The target is a bacterial ubiquitin-like domain-containing protein.

Target sequence: MPEVNIIIRTADQTRKAEVALDTDNTGSDVIQASVDNWSLPTDTDYSLVNTATGKTLPPNSTLGEYGVKDGDVLEVQPVLVAG

Starting nanobody, numbered sequentially along the chain: EVQLLESGGGEVQPGGSLRLSCAASGFTFSSYYISWYRQAPGKQREWVSTIILGIFKVYAESVKGRFTISRDNAKNTLYLQMSSLRAEDTAVYYCAKLAYPHDEYFRDENLYDYWGQGTLVTVKP

Computed backbone of the complex, before any changes:
Amino acid sequence: MPEVNIIIRTADQTRKAEVALDTDNTGSDVIQASVDNWSLPTDTDYSLVNTATGKTLPPNSTLGEYGVKDGDVLEVQPVLVAG
Amino acid sequence: EVQLLESGGGEVQPGGSLRLSCAASGFTFSSYYISWYRQAPGKQREWVSTIILGIFKVYAESVKGRFTISRDNAKNTLYLQMSSLRAEDTAVYYCAKLAYPHDEYFRDENLYDYWGQGTLVTVKP
């Protein structure tokens, strides 16, 4: 199974971890693991953003389908409701 | 009773590959961090790799890009695929179970309550 090496961080950047993941994991897998890891509020929806590209990883797409590369920094952001 | 049984060690040439297995029983395998450690002759035991939170794989700097950790929860087995082996990888490799379901200090060997007996990996000069 191919792996990708990334940095996962919270939106406020107070928490981050360097990890590897199988590329078959989805954006929602990563979000859920991050919420559990850092005990993030569970009453909030989150998105996963690649900080190098500014693109949101779709929750149902795998890291491989999205094209996540070694060294990418992925940020778990609370979803803000726009007006 | 908790048991951890390593296998797959042996002798290989530099640049070779081995796959280690750690068969676990006596606890809810999917609920705990299980790590690989190694101890080279005359050296302190060092952390090698852990799968945390079911999907995040973390590696010691000395093995990044060469070793791959994986787990099969249906078989209660942790694996370490080693490639591009070097003489400095020669060690007894252990798997160990974290005492608590998770801990951010999972690299601290003192937090592990059960250890396997180890499997020897020898990389020939």

All structures and binding outcomes here are computed predictions rather than measurements.

## Variant 1

The binder's Leu53, in CDR2, rests against Ala33 and Asn37 on a target helix. What happens with Leu53 to Ile?

Prediction: The variant ranks better and becomes the current lead. Ile53 meets the target's Asp36, and the binder's Tyr33 gains a hydrogen bond to target Asn37. Branching nearer the backbone may suit the loop's fit against the helix.

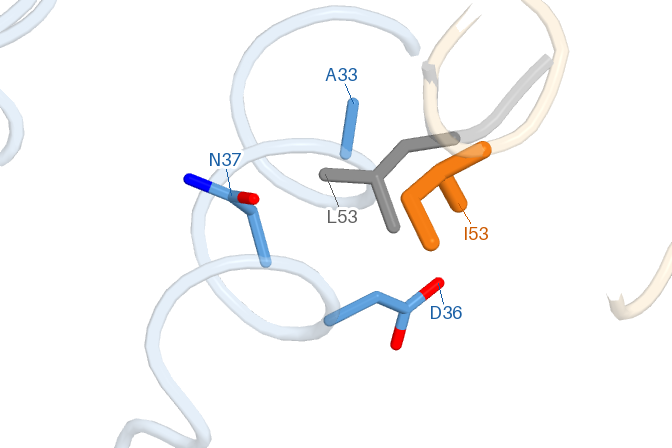
Leu53 to Ile, with the old side chain gray, the new one orange, and target Ala33, Asp36 and Asn37 blue. Throughout, dashed lines are the polar contacts of just the one model drawn; a bond that most other predictions lack is treated as absent in the text.

## Variant 2

Binder Lys57 forms salt bridges with target Glu3 and Asp22 and lies against Ala20, their backbones hydrogen-bonded. Binder Tyr59 hydrogen-bonds to the same Glu3. What follows from Lys57 to Val with Tyr59 to His?

Prediction: Predicted affinity decreases sharply, and no reliable pose emerges. Lost bonds to the acidic residues are a likely cause, though this pair cannot separate the two mutations.

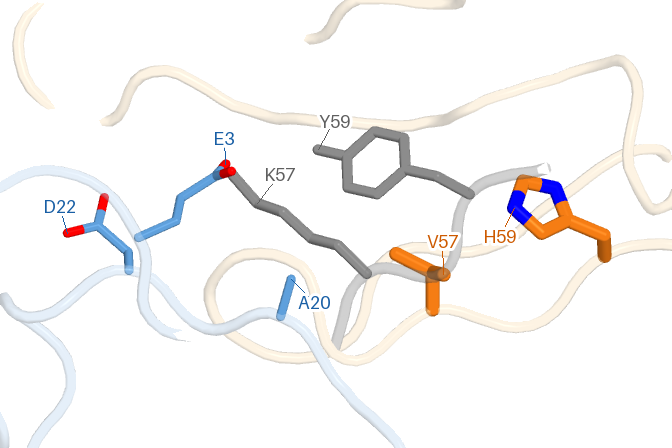
Lys57 to Val and Tyr59 to His, with target Glu3, Ala20 and Asp22.

## Variant 3

In CDR2, Ile55 touches the target's Leu21, Asn25, Asp29, Val30 and Ala33. How does Ile55 to Gln fare?

Prediction: It ranks far worse. The binder adopts a different pose, with Gln55 against target Ala20 and their backbones hydrogen-bonded. A polar amide probably suits the original, partly hydrophobic patch poorly.

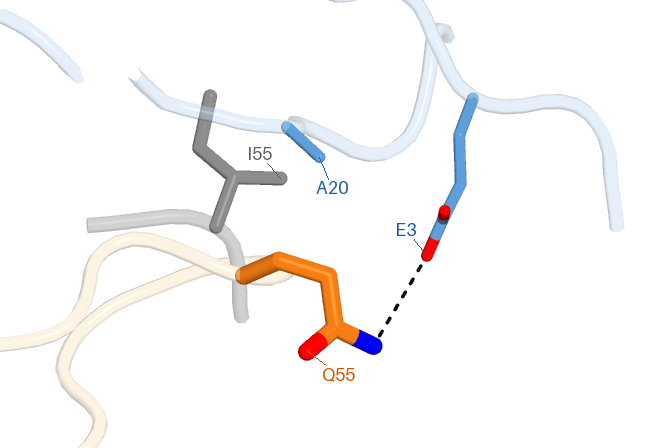
Ile55 to Gln, with target Glu3 and Ala20 and the old binder laid onto the new pose.

## Variant 4

Threonine shares isoleucine's branch point but carries a hydroxyl. What does Ile55 to Thr do on that same patch?

Prediction: The mutation is computed to be strongly unfavorable, and the binder cannot be placed with confidence. Burying a hydroxyl near target Leu21 may cost hydrogen bonds to water without replacing them.

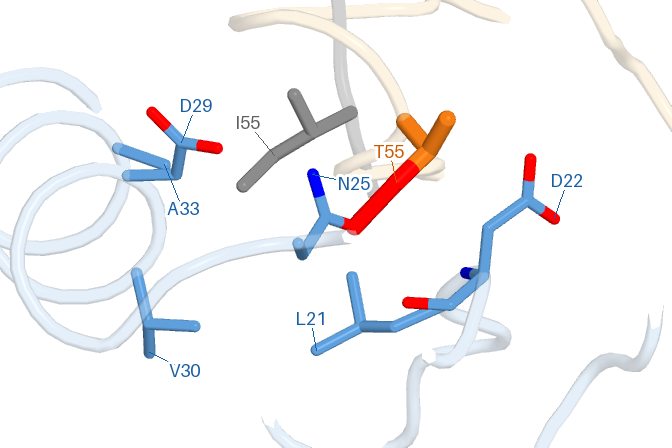
Ile55 to Thr, with target Leu21, Asn25, Asp29, Val30 and Ala33.

## Variant 5

The binder's Phe56 sits between the target's strands (Ile8, Val19, Leu21) and helix (Val30, Ala33, Ser34). What about Phe56 to Val?

Prediction: It comes out far behind, with no dependable pose. Valine is hydrophobic too, but probably too short to span this pocket.

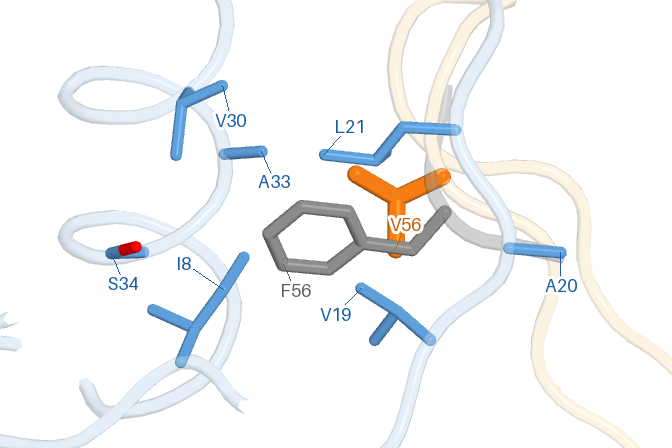
Phe56 to Val, with target Ile8, Val19, Leu21, Val30, Ala33 and Ser34.

## Variant 6

Binder Ile53 touches target Asp36, while binder Tyr59 bonds to target Glu3. Where does Ile53 to Lys with Tyr59 to Asn rank?

Prediction: It ranks worse than the current lead. Lys53 forms a salt bridge with Asp36, but Asn59 holds no lasting contact. The loss at Glu3 may outweigh the new charge pair, though neither mutation is isolated.

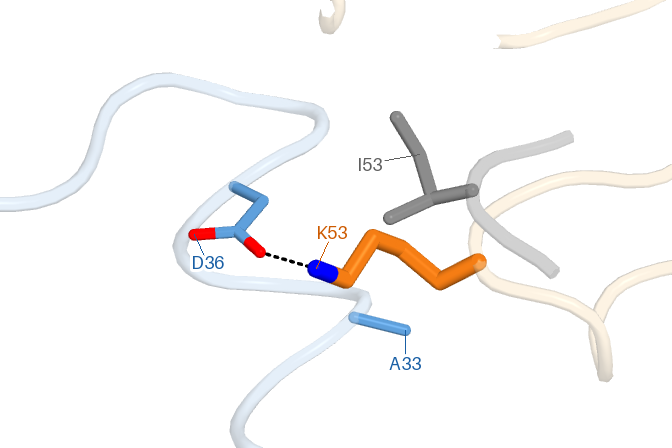
Ile53 to Lys, with target Ala33 and Asp36.

## Variant 7

In CDR3, Ala99 has no stable target contact, and His102 only grazes the target's Asp36, Asn37 and Ser39. What comes of Ala99 to Lys with His102 to Arg?

Prediction: Predicted affinity is about unchanged, and neither mutation is kept. Arg102 hydrogen-bonds to target Ser39, while Lys99 finds no steady partner. An added hydrogen bond need not improve the ranking.

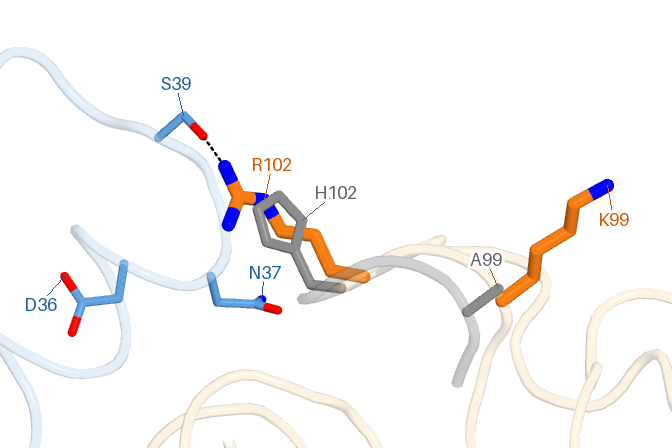
Ala99 to Lys and His102 to Arg, with target Asp36, Asn37 and Ser39.

## Variant 8

The binder's Tyr59 both leans on target Glu3 and hydrogen-bonds to it. What does Tyr59 to Leu do by itself?

Prediction: Predicted affinity decreases greatly, and the pose becomes uncertain. Leucine lacks the ring and hydroxyl, which suggests that tyrosine's reach to the carboxylate matters.

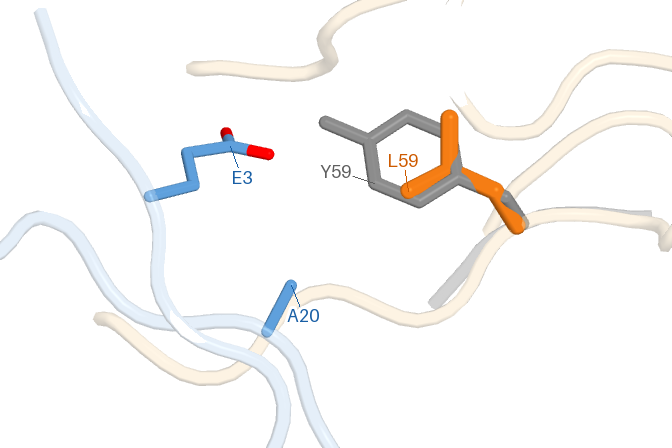
Tyr59 to Leu, with target Glu3 and Ala20.

## Variant 9

Binder Lys57 pairs with the target's Glu3 and Asp22. How does Lys57 to Asn compare?

Prediction: The variant ranks far worse, without a trustworthy pose. A short, neutral amide presumably cannot replace a long, positive side chain serving two carboxylates.

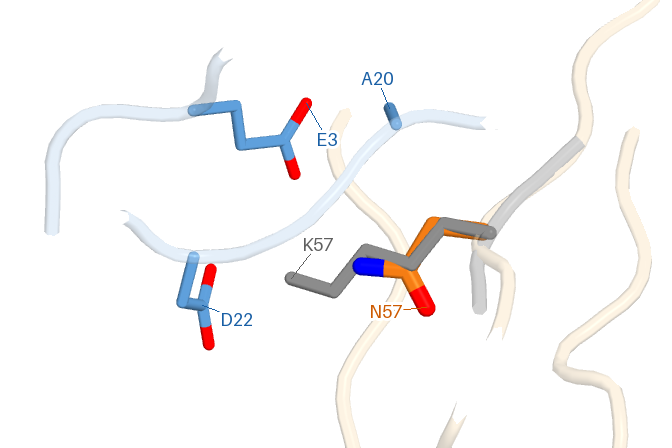
Lys57 to Asn, laid onto the earlier pose, with target Glu3, Ala20 and Asp22.

## Variant 10

Binder Ile55 still covers its patch from target Leu21 to Ala33, and binder His102 brushes the end of the target helix. What happens with Ile55 to Val plus His102 to Arg?

Prediction: The pair comes out ahead and joins the current lead. Val55 keeps target Leu21, Asn25 and Asp29. Arg102 lies against target Asn37 and hydrogen-bonds to Ser39 and the Asp36 backbone. Either mutation, or both, could supply the gain.

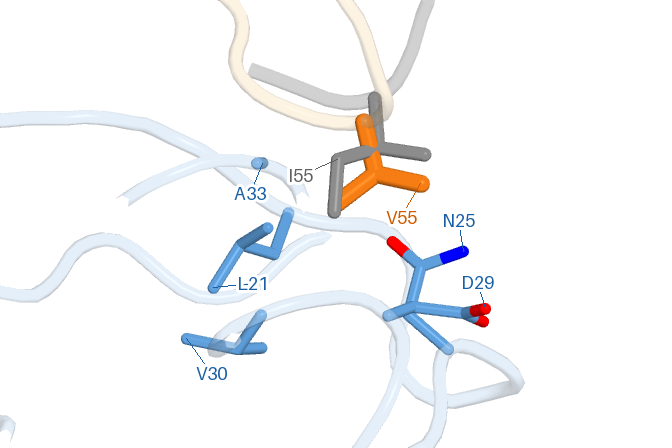
Ile55 to Val, with target Leu21, Asn25, Asp29, Val30 and Ala33.

## Variant 11

The binder's Ile53 now makes a backbone hydrogen bond to target Asn37. What does the reversal, Ile53 to Leu, bring?

Prediction: It is computed to be unfavorable, so isoleucine stays. Leu53 touches target Asp36, and binder Val55 trades target Leu21 and Asn25 for Ala33. Binder Tyr59 loses its packing against target Glu3, although binder Glu104 reaches target Trp38. Position 53 seems to influence how the whole loop sits.

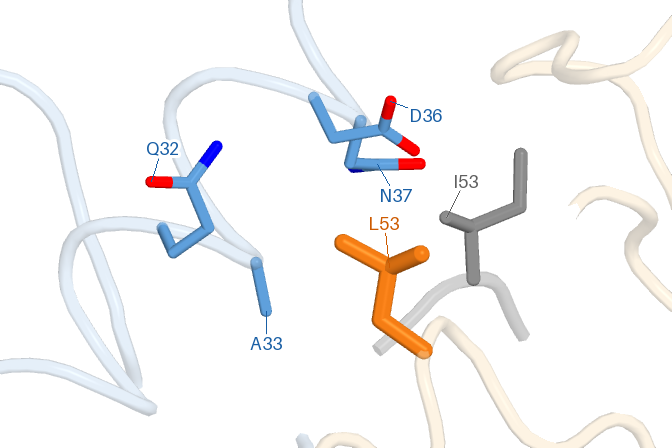
Ile53 to Leu, with target Gln32, Ala33, Asp36 and Asn37.

## Variant 12

Next door in CDR2, Ile52 presses against the target's Asn37. What is the effect of Ile52 to Ala?

Prediction: Predicted affinity increases, making this the current lead. Ala52 hardly reaches Asn37, but binder Arg102 bonds to that residue's backbone, and binder Ile53 gains contact with target Asp36. Binder Phe56 loses target Val30. Less bulk may let neighboring residues settle against the helix.

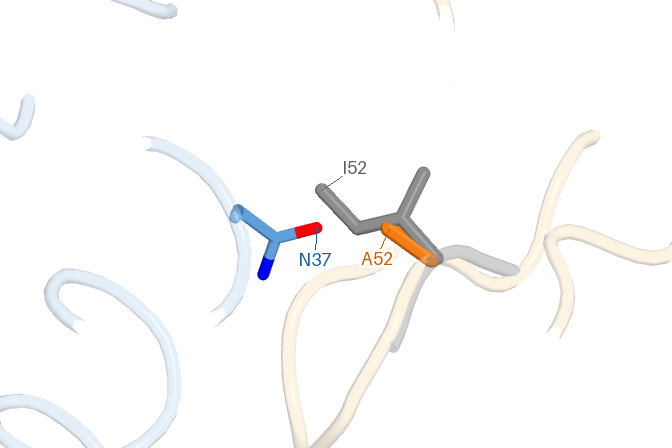
Ile52 to Ala, with target Asn37.

## Variant 13

Binder Phe56 remains among target Ile8, Val19, Leu21, Ala33 and Ser34. What does adding a hydroxyl, Phe56 to Tyr, do?

Prediction: It ranks worse, although Tyr56 keeps those contacts, touches target Asn37 and hydrogen-bonds to Ser34. That bond may not repay the cost of burying a polar group.

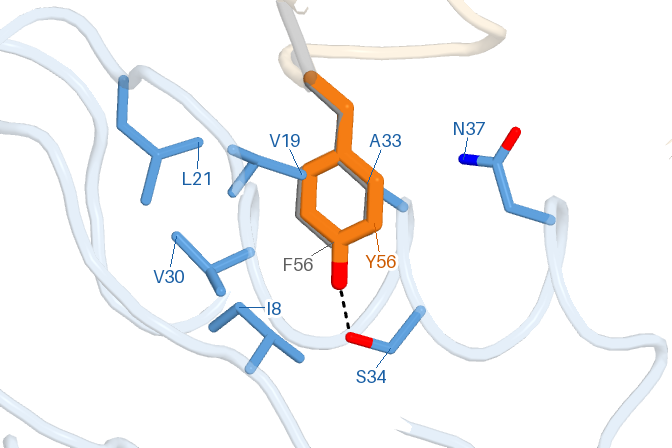
Phe56 to Tyr, with target Ile8, Val19, Leu21, Ala33, Ser34 and Asn37.

## Variant 14

Binder Val55 touches target Leu21, Asn25 and Asp29, and binder Lys57 bridges target Glu3 and Asp22. How does Val55 to Lys with Lys57 to Tyr fare?

Prediction: It falls far behind in the prediction and has no convincing pose. Placing a charge by Leu21 and removing the salt bridges could both contribute.

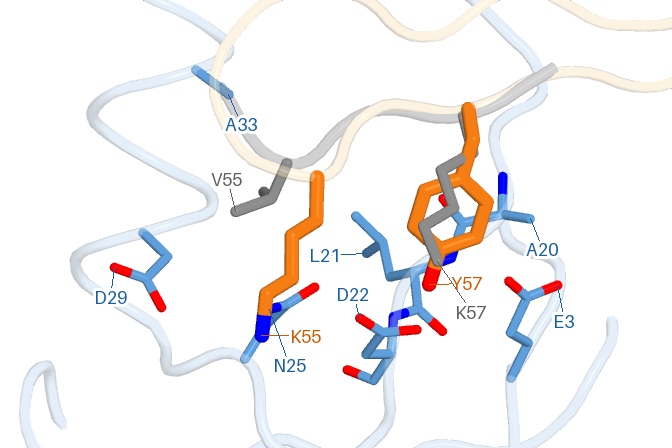
Val55 to Lys and Lys57 to Tyr, laid onto the earlier pose, with target Glu3, Leu21, Asp22, Asn25 and Asp29.

## Variant 15

In CDR2, Val58 makes only glancing contact with target Glu18. What about Val58 to Tyr?

Prediction: It ranks about level with the current lead and is not kept. Tyr58 rests on target Val19 and binder Phe56 reaches target Asn37, while binder Arg102 loses its bond to the Asn37 backbone. These changes may cancel.

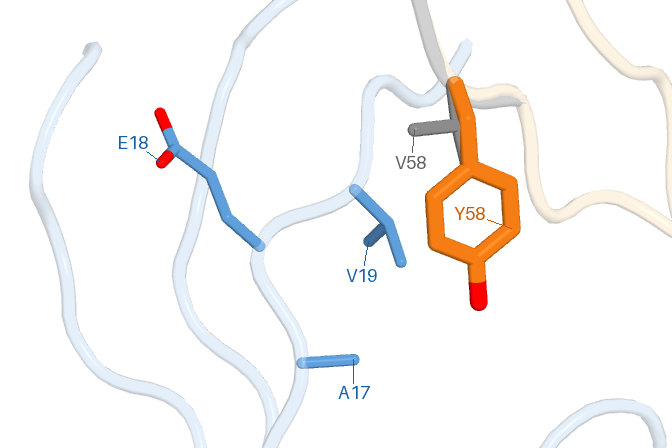
Val58 to Tyr, with target Ala17, Glu18 and Val19.

## Variant 16

Binder Arg102 lies against target Asn37, hydrogen-bonding to its backbone and to Ser39. What follows from Arg102 to Lys?

Prediction: The mutation is computed to be favorable and is carried forward. Lys102 keeps the Asn37 packing and Ser39 bond, while its backbone partner becomes target Asp36. Binder Phe56 also gains contact with Asn37. The smaller charged tip may fit the end of the helix better.

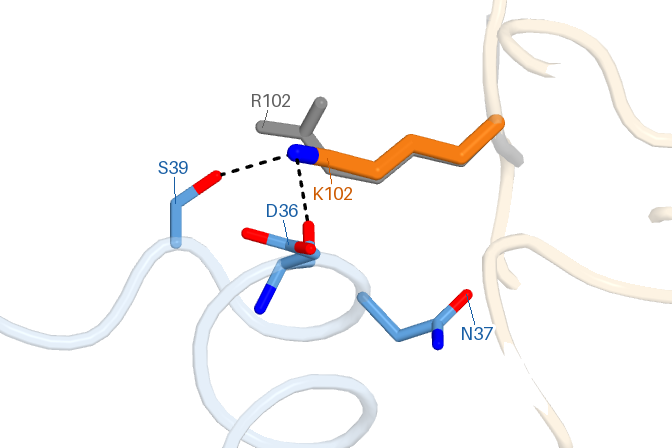
Arg102 to Lys, with target Asp36, Asn37 and Ser39.

## Variant 17

The binder's Phe56 now touches target Ile8, Val19, Leu21, Ala33, Ser34 and Asn37. Where does Phe56 to Ser land?

Prediction: Predicted affinity decreases steeply, leaving no reliable pose. Small, polar serine probably leaves the hydrophobic pocket unfilled.

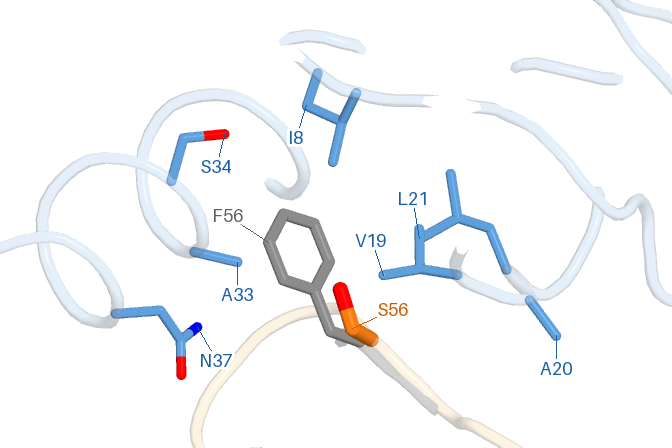
Phe56 to Ser, laid onto the earlier pose, with target Ile8, Val19, Leu21, Ala33, Ser34 and Asn37.

## What this target wants

The best design is variant 16, which ranks far better than the start and has a confidently predicted interface. It carries Ile52 to Ala, Leu53 to Ile, Ile55 to Val and His102 to Lys.

Final sequence: EVQLLESGGGEVQPGGSLRLSCAASGFTFSSYYISWYRQAPGKQREWVSTIAIGVFKVYAESVKGRFTISRDNAKNTLYLQMSSLRAEDTAVYYCAKLAYPKDEYFRDENLYDYWGQGTLVTVKP

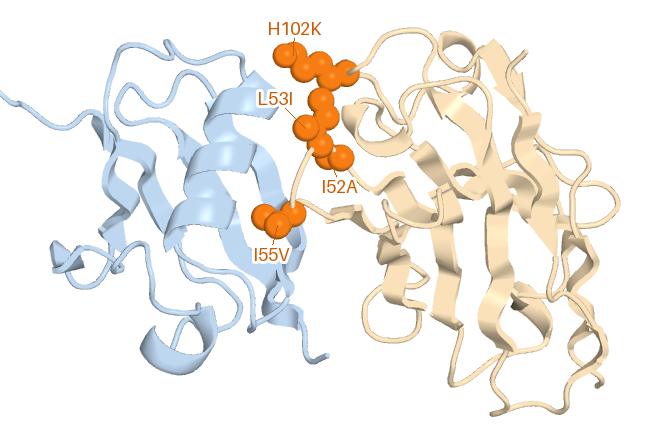
The final complex, with the target pale blue, the binder pale orange and side chains that differ from the start as orange spheres.

The predictions favor a hydrophobic center in CDR2, with Phe56 between the target's strands and helix and a branched nonpolar residue at 55. Beside it, they favor partners for the target's acidic residues: binder Lys57 for Glu3 and Asp22, and binder Tyr59 for Glu3. Binder Lys64 also pairs with target Glu18, though no variant tests it.

Along the target helix, the preferred binder has a small residue at 52, isoleucine over leucine at 53 and lysine over arginine at 102, with its Tyr33 hydrogen-bonding to target Asn37. The predictions argue against polar residues at binder position 55, smaller or hydroxyl-bearing ones at 56, and giving up either the charge at 57 or the tyrosine at 59.